A minibinder against an ArsR-type helix-turn-helix protein

The surface that the binder covers on this bacterial HTH ArsR-type domain-containing protein is made of helices and their connecting loops. It presents alanine, proline and branched hydrophobic side chains, interspersed with glutamate, lysine, histidine and threonine.

Target sequence: MAVHKKEAFSQAEQDLAAFAKALAHPARIAILKVLAEKCECICGEIVEILPLAQSTVSQHLKELKEAGLISGSIDGPRSCYCINYEAFKKMGSSFQGLMDAMKDPGTKCC

The 71-residue starting binder: GVEEYERRYRAIERMVNNGEGSIVDQFMAFLSFAEELRAAERAERSAENRRRIRELFRRLGRLFERLEAQQ

Predicted complex (target, then binder):
Amino acid sequence: MAVHKKEAFSQAEQDLAAFAKALAHPARIAILKVLAEKCECICGEIVEILPLAQSTVSQHLKELKEAGLISGSIDGPRSCYCINYEAFKKMGSSFQGLMDAMKDPGTKCC
Amino acid sequence: GVEEYERRYRAIERMVNNGEGSIVDQFMAFLSFAEELRAAERAERSAENRRRIRELFRRLGRLFERLEAQQ
């Protein structure tokens, strides 16, 4: 059975899946909530100062950045990370669309 | 002072060890406290107290790695 990912899925479905995958770890949720609570970028302190946890936190930040949920530099001389609010606005609309499709039709289908 | 930070570290350690709160709450406590410790180190004028704060920060990092490994 051949894999047919591209032909079987719209870009919107692929984008929503990537968004969900990026959120599928509690540390990444916590990072996003900390960033949101501060209403500002986080620069330097978390990533540069925890050498043992540095690769772990950096991997989470990389996952969020690759998904477009945060912006910033991971490998520069200084690291600053900010929430990409436009990405969350777009994905929030897409997620609401999925939830709307899940409305219980009552007795019509079952 | 530094003694207050030591007390807060132990509270976070107990929270992790006892499974108190959600996992997200535990990670948020780590990240928030790490930032506070870094800010405290930058503001601290005593070299001895800066060393103590840095050591707490290292201990917090090791605790974070343990929590991460459990996921």
């Amino acid at each position: 059975m051949a894999v047919h990912k591209k032909e079987a899925f719209s870009q919107a479905e692929q984008d929503l899946a990537a968004f969900a995958k990026a959120l599928a770890h509690p540390a990444r949720i916590a990072i996003l909530k900390v960033l949101a609570e501060k209403c500002e970028c986080i620069c330097g302190e978390i990533v540069e100062i925890l050498p043992l946890a540095q690769s772990t936190v950096s991997q989470h930040l990389k996952e969020l950045k690759e998904a477009g949920l945060i912006s910033g530099s991971i490998d520069g001389p200084r690291s600053c990370y900010c929430i990409n609010y436009e990405a969350f606005k777009k994905m929030g609309s897409s997620f609401q669309g999925l939830m709307d499709a899940m409305k219980d039709p009552g007795t019509k289908c079952c | 002072g530094v003694e207050e930070y030591e007390r807060r570290y132990r509270a976070i350690e107990r929270m992790v060890n006892n499974g108190e709160g959600s996992i997200v709450d535990q990670f948020m406590a780590f990240l928030s406290f790490a930032e506070e410790l870094r800010a405290a180190e930058r503001a601290e004028r005593s070299a001895e107290n800066r060393r103590r704060i840095r050591e707490l920060f290292r201990r917090l990092g090791r605790l974070f790695e343990r929590l991460e490994a459990q996921q």

All structures and binding effects here are computed estimates that would need confirming by experiment. Each mutant is built on, and compared with, the parent sequence, meaning the best design up to that point. Substitutions always refer to the binder.

1. Arg62→Tyr, in the binder's third helix, has a neutral predicted influence on binding. The starting design has no reliably modelled position on the target, so the arginine's contacts are unknown. The tyrosine lies against target Leu52 without evident benefit, and Arg62 stays.

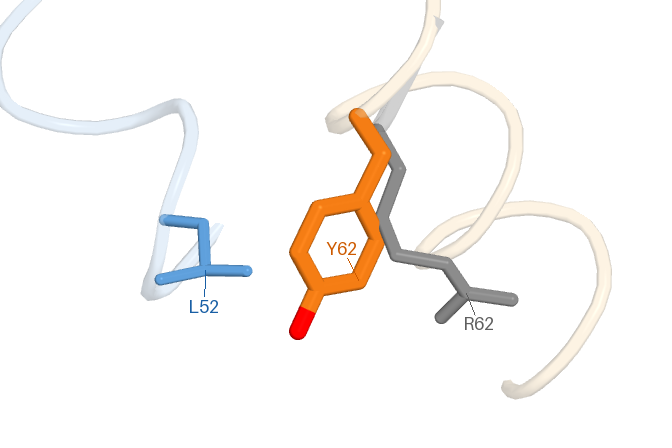
Arg62→Tyr beside target Leu52, with the old side chain in gray, the new one in orange and target residues in blue. Throughout, dashed lines are the polar contacts of just the one model drawn; a bond that most other predictions lack is treated as absent in the text.

2. Phe27→Tyr, in the second helix, is predicted to make the binder hold the target more loosely. It adds a hydroxyl to the ring, but neither version can be placed on the target with confidence, so no contact explains the decline.

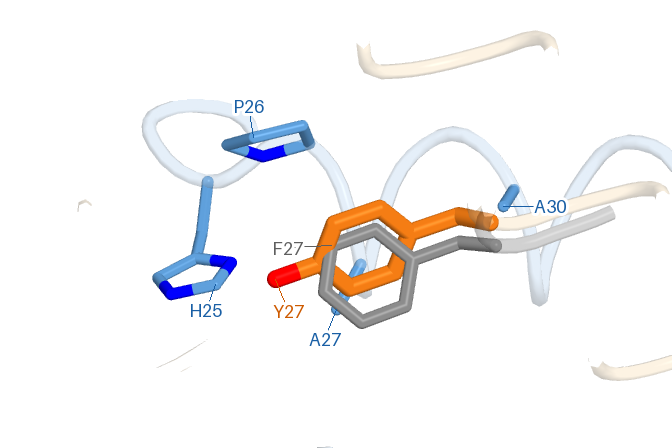
Phe27→Tyr with target His25, Pro26, Ala27 and Ala30.

3. Next to the parent sequence, the Val24→Met mutant is predicted to bind worse. A long, flexible side chain replaces a compact one in the second helix. The binding geometry remains uncertain, leaving the cause open.

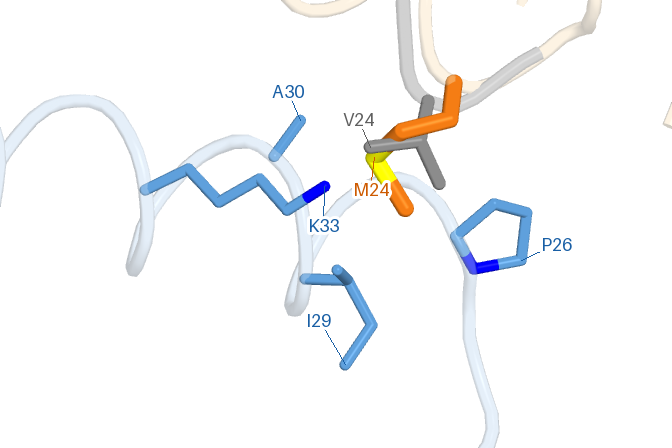
Val24→Met with target Pro26, Ile29, Ala30 and Lys33.

4. Once Glu35→Leu is in the second helix, affinity is expected to be higher. The binder now takes a defined position, with the leucine against target Glu45. Removing a negative charge beside that acidic residue plausibly relieves repulsion while adding nonpolar surface. This mutant becomes the parent sequence.

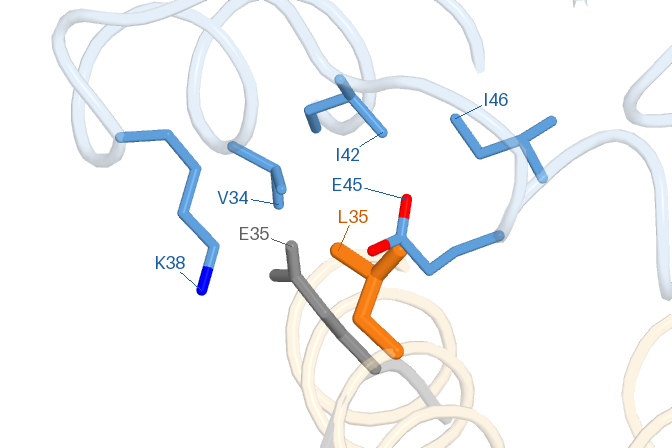
Glu35→Leu with target Val34, Lys38, Ile42 and Glu45.

5. With Phe27→Tyr + Met28→Arg, the binder's modelled grip is worse. The tyrosine keeps the ring's contacts with target Pro26 and Ala27 and adds Ala30. The arginine forms a salt bridge to target Glu37 but gives up methionine's contact with target Val34, while binder Gln71 leaves target Pro26. Lost packing may outweigh the charge pair, though neither substitution can be blamed alone.

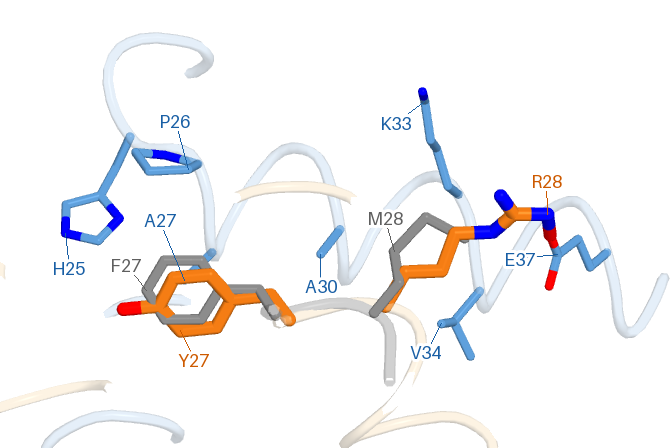
Phe27→Tyr + Met28→Arg with target Pro26, Ala27, Ala30, Val34 and Glu37.

6. The Arg38→His mutant loses predicted affinity. This second-helix position shifts its contact from target Glu48 to Ile49, and binder Gln71 again leaves target Pro26. A short, mostly neutral histidine probably complements the acidic surroundings less well than arginine.

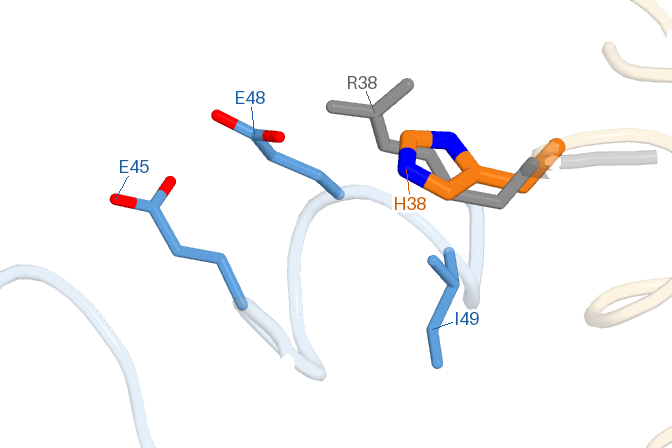
Arg38→His with target Glu45, Glu48 and Ile49.

7. Phe64→Trp, in the third helix, strongly favors predicted binding. Phenylalanine touches target Val57, whereas tryptophan also reaches target Ala27 and Ala53 and hydrogen-bonds to Thr56. The larger ring appears to fill the space between these residues more completely. Trp64 is carried forward.

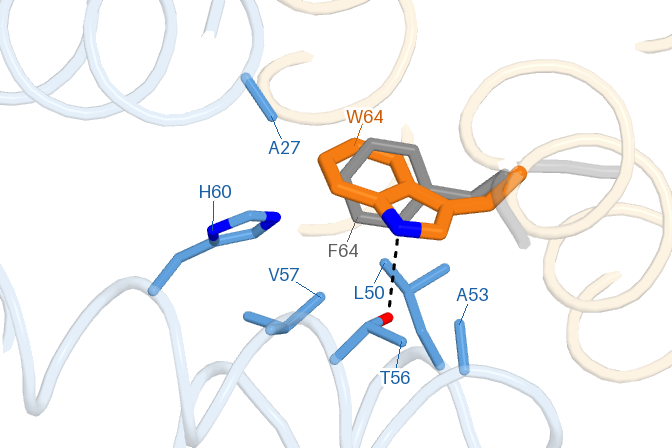
Phe64→Trp with target Ala27, Ala53, Thr56 and Val57.

8. Met28→Gln gives looser binding in the model. Methionine rests on target Ala30, Lys33 and Val34; glutamine retains only Lys33 and adds a hydrogen bond to target Glu37. The polar contact seems not to repay the lost hydrophobic packing, and the parent sequence stands.

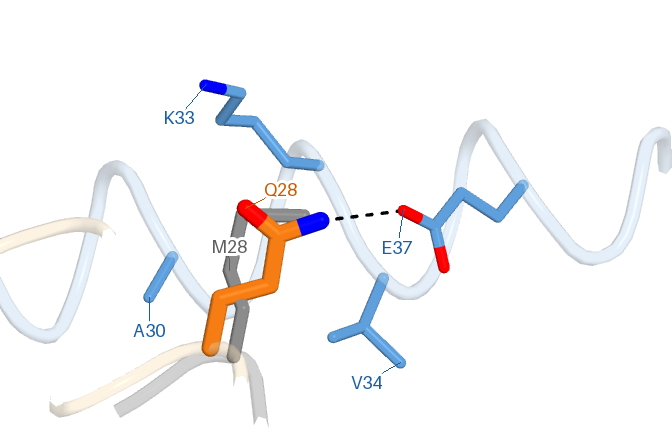
Met28→Gln with target Ala30, Lys33, Val34 and Glu37.

9. Compared with the parent sequence, the Met28→Gln + Phe30→Ile mutant is predicted to bind better. Glutamine makes the same exchange as before, and the second-helix isoleucine keeps phenylalanine's contact with target Leu50. Binder Glu65 replaces Trp64 as the hydrogen-bond partner of target Thr56, and binder Leu31 leaves target Ala30. Because Met28→Gln alone is unfavorable, the gain points to Phe30→Ile, perhaps through a change in how the helices settle. Both substitutions are kept.

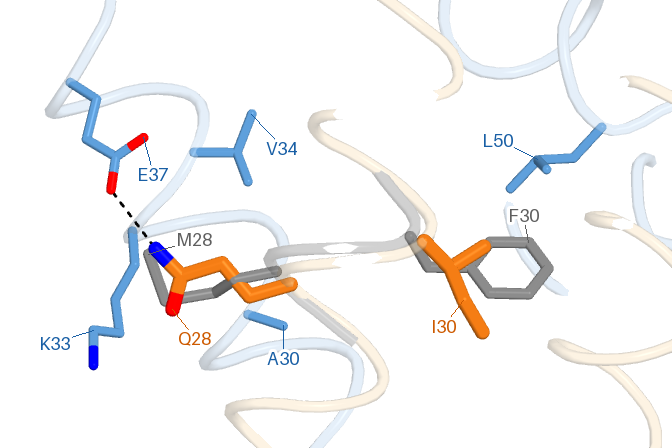
Met28→Gln + Phe30→Ile with target Lys33, Val34, Glu37 and Leu50.

10. Once Leu60→Arg is in the third helix, computed affinity is lower. Leucine only grazes target Leu50, and arginine only grazes target Ile49. Binder Trp64 and Glu68 gain hydrogen bonds to target Thr56, but binder Ile30, Arg38 and Arg62 lose contact with target Leu50, Ile49 and Leu52, respectively. The cost is probably indirect, through disturbed packing.

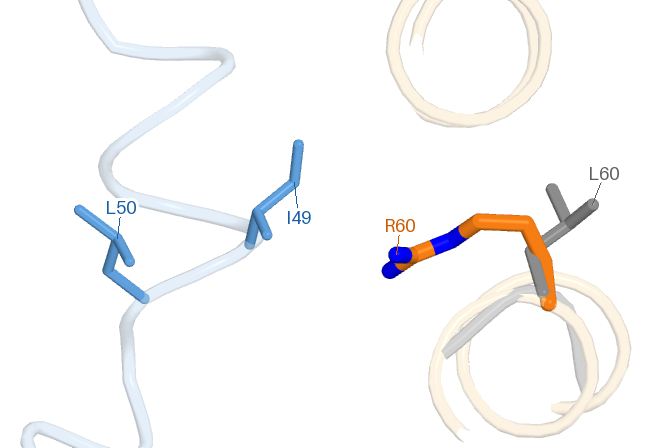
Leu60→Arg with target Ile49 and Leu50.

11. With Arg38→Tyr, the binder is predicted to grip the target worse. Tyrosine still touches target Ile49 but lacks arginine's hydrogen bond to the backbone of target Glu48. Binder Ile30, Ala34 and Arg62 also lose packing. As with histidine, a ring seems a poor replacement for a long, positively charged donor.

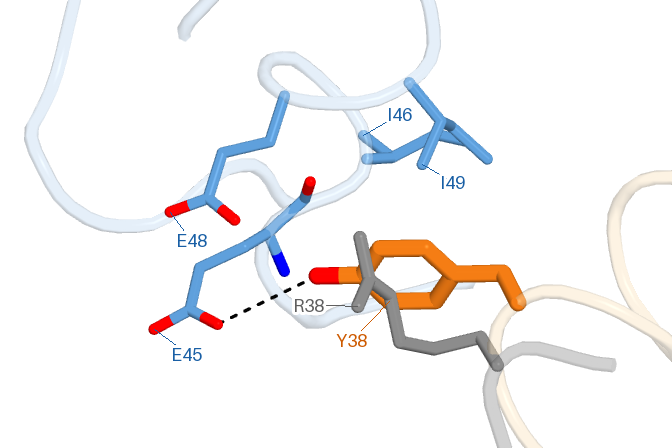
Arg38→Tyr with target Glu45, Ile46, Glu48 and Ile49.

12. The Phe57→Arg mutant gains predicted affinity. This third-helix position stays against target Pro51 and trades contact with target Ile49 for a hydrogen bond to the Glu48 backbone. Binder Arg38 and Arg58 gain packing against target Glu48 and Pro51, respectively. A backbone carbonyl near the end of a target helix likely suits a donor better than a phenyl ring. Arg57 joins the parent sequence.

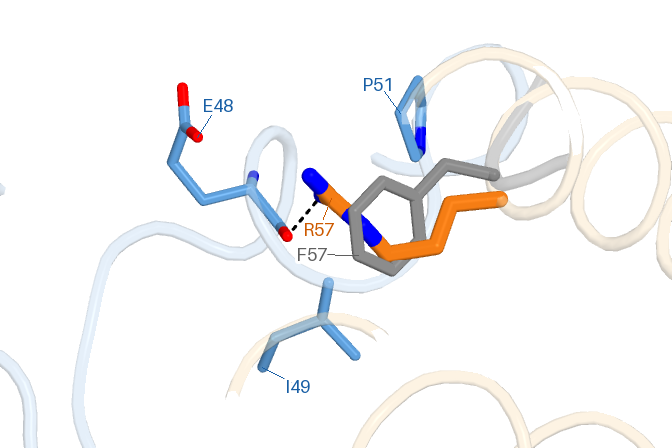
Phe57→Arg with target Glu48, Ile49 and Pro51.

13. Arg58→Phe, in the third helix, is neutral for predicted binding. Both side chains lie against Pro51 and Leu52 in a target loop, suggesting that arginine's aliphatic stem serves as well as a ring. Arg58 is retained.

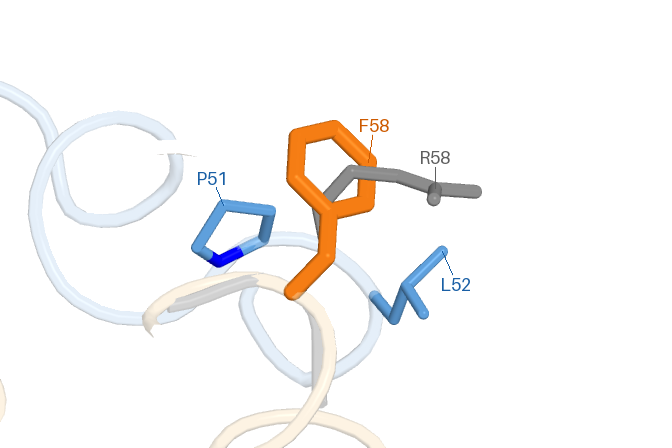
Arg58→Phe with target Pro51 and Leu52.

14. Gly61→Ile is expected to loosen binding. The third-helix glycine lightly brushes target Leu50, Pro51 and Ala53, whereas isoleucine meets target Leu52. Binder Ile30 loses target Leu50, and binder Ala34 loses both Ile49 and Leu50. Binder Trp64 regains its bond to target Thr56, and binder Arg42 pairs with target Glu48 but nears the like-charged target Arg78. The added bulk probably props the binder away from the loop.

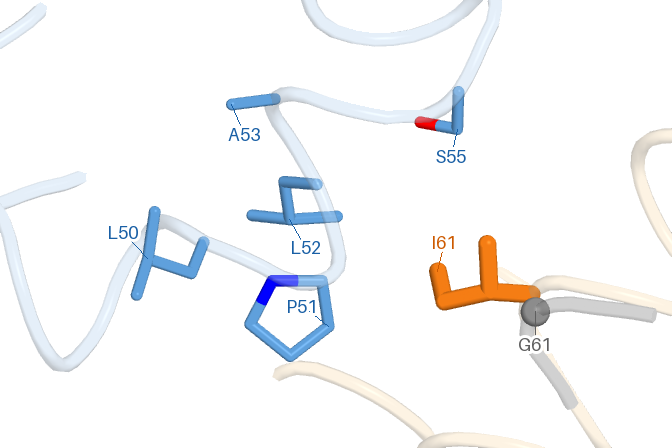
Gly61→Ile with target Leu50, Pro51, Leu52 and Ala53.

15. Next to the parent sequence, the Leu35→Ser mutant binds worse in the model. Leucine now spans target Ile42 and Ile49, of which serine reaches only Ile49. Binder Arg38 gains a salt bridge to target Glu48 but loses a hydrogen bond to the backbone of target Cys43. Serine appears too small and polar for this patch.

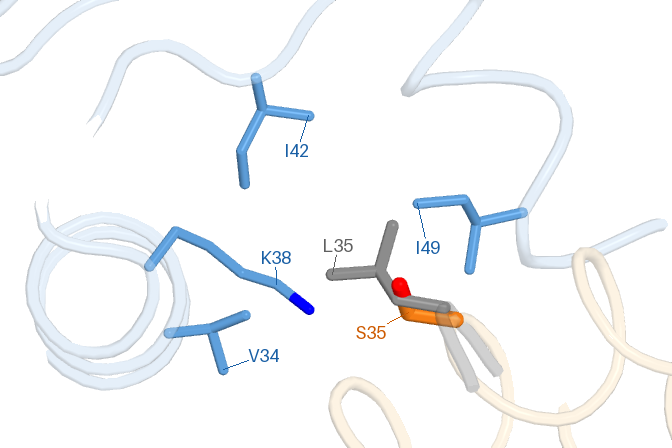
Leu35→Ser with target Val34, Lys38, Ile42 and Ile49.

16. Once Arg57→Gln is in place, predicted affinity is essentially unchanged. Glutamine preserves both the hydrogen bond to the target Glu48 backbone and the contact with target Pro51, implying that the donor matters more than the charge. The parent sequence keeps Arg57.

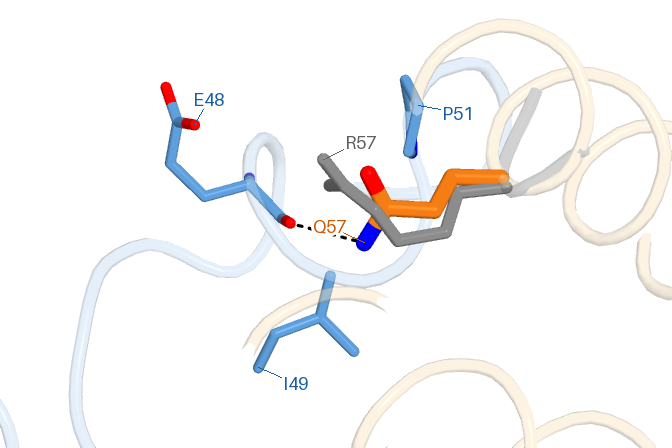
Arg57→Gln with target Glu48, Ile49 and Pro51.

17. With Leu35→Ile, the binder's computed grip is about the same. Isoleucine holds target Ile42 and releases Ile49, the reverse of serine. This suggests that hydrophobic bulk against target Ile42 is the more useful feature. Leu35 stays.

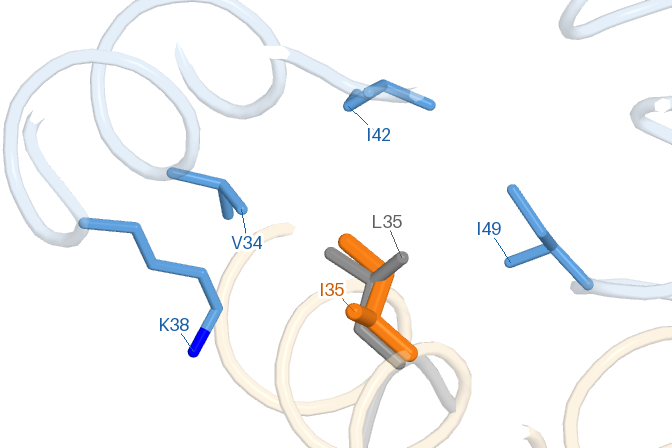
Leu35→Ile with target Val34, Lys38, Ile42 and Ile49.

The best design overall is mutant 12, which carries Met28→Gln + Phe30→Ile + Glu35→Leu + Phe57→Arg + Phe64→Trp. It is predicted to bind far better than the starting design, and its interface is modelled with confidence.

Its sequence: GVEEYERRYRAIERMVNNGEGSIVDQFQAILSFALELRAAERAERSAENRRRIRELRRRLGRLWERLEAQQ

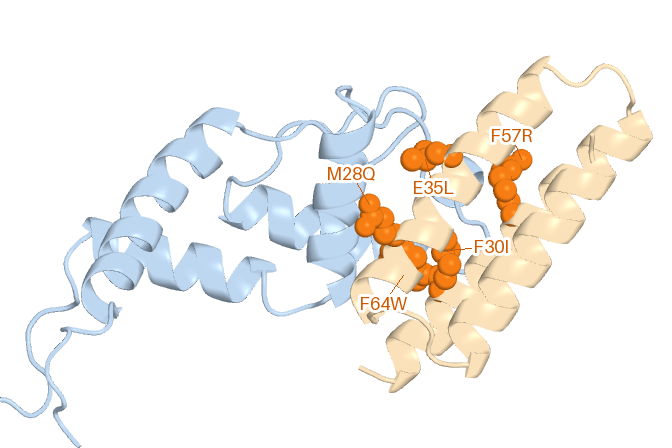
The final complex, with the target in pale blue, the binder in pale orange and side chains that differ from the start as orange spheres.

Against this target, the predictions favor two binder helices with a hydrophobic center and hydrogen-bonding groups at its edges. The largest gain comes from tryptophan at binder position 64, which in the best design lies among target Ala27, Ile31, Leu50, Ala53 and Val57. Binder position 35 suits leucine or isoleucine against target Ile42, and position 30 favors isoleucine over phenylalanine, at least alongside Gln28. Binder Val24 and Phe27 cover the region around target Pro26.

At the edges, the predictions favor arginine at binder position 38 and arginine or glutamine at 57, both reaching the target backbone. Binder Glu65 bonds to target Thr56, and binder Glu68 to target His25 and His60, though neither is varied here. Binder positions 58 and 62 accept an aromatic ring without gain. The changes to avoid in the binder, on these predictions, are bulk at Gly61, arginine at 60, rings at 38, an acidic or small polar residue at 35, and trading packing for a polar contact at 28 alone. Methionine at 24 and tyrosine at 27 are also disfavored, for reasons the modelled contacts leave unclear.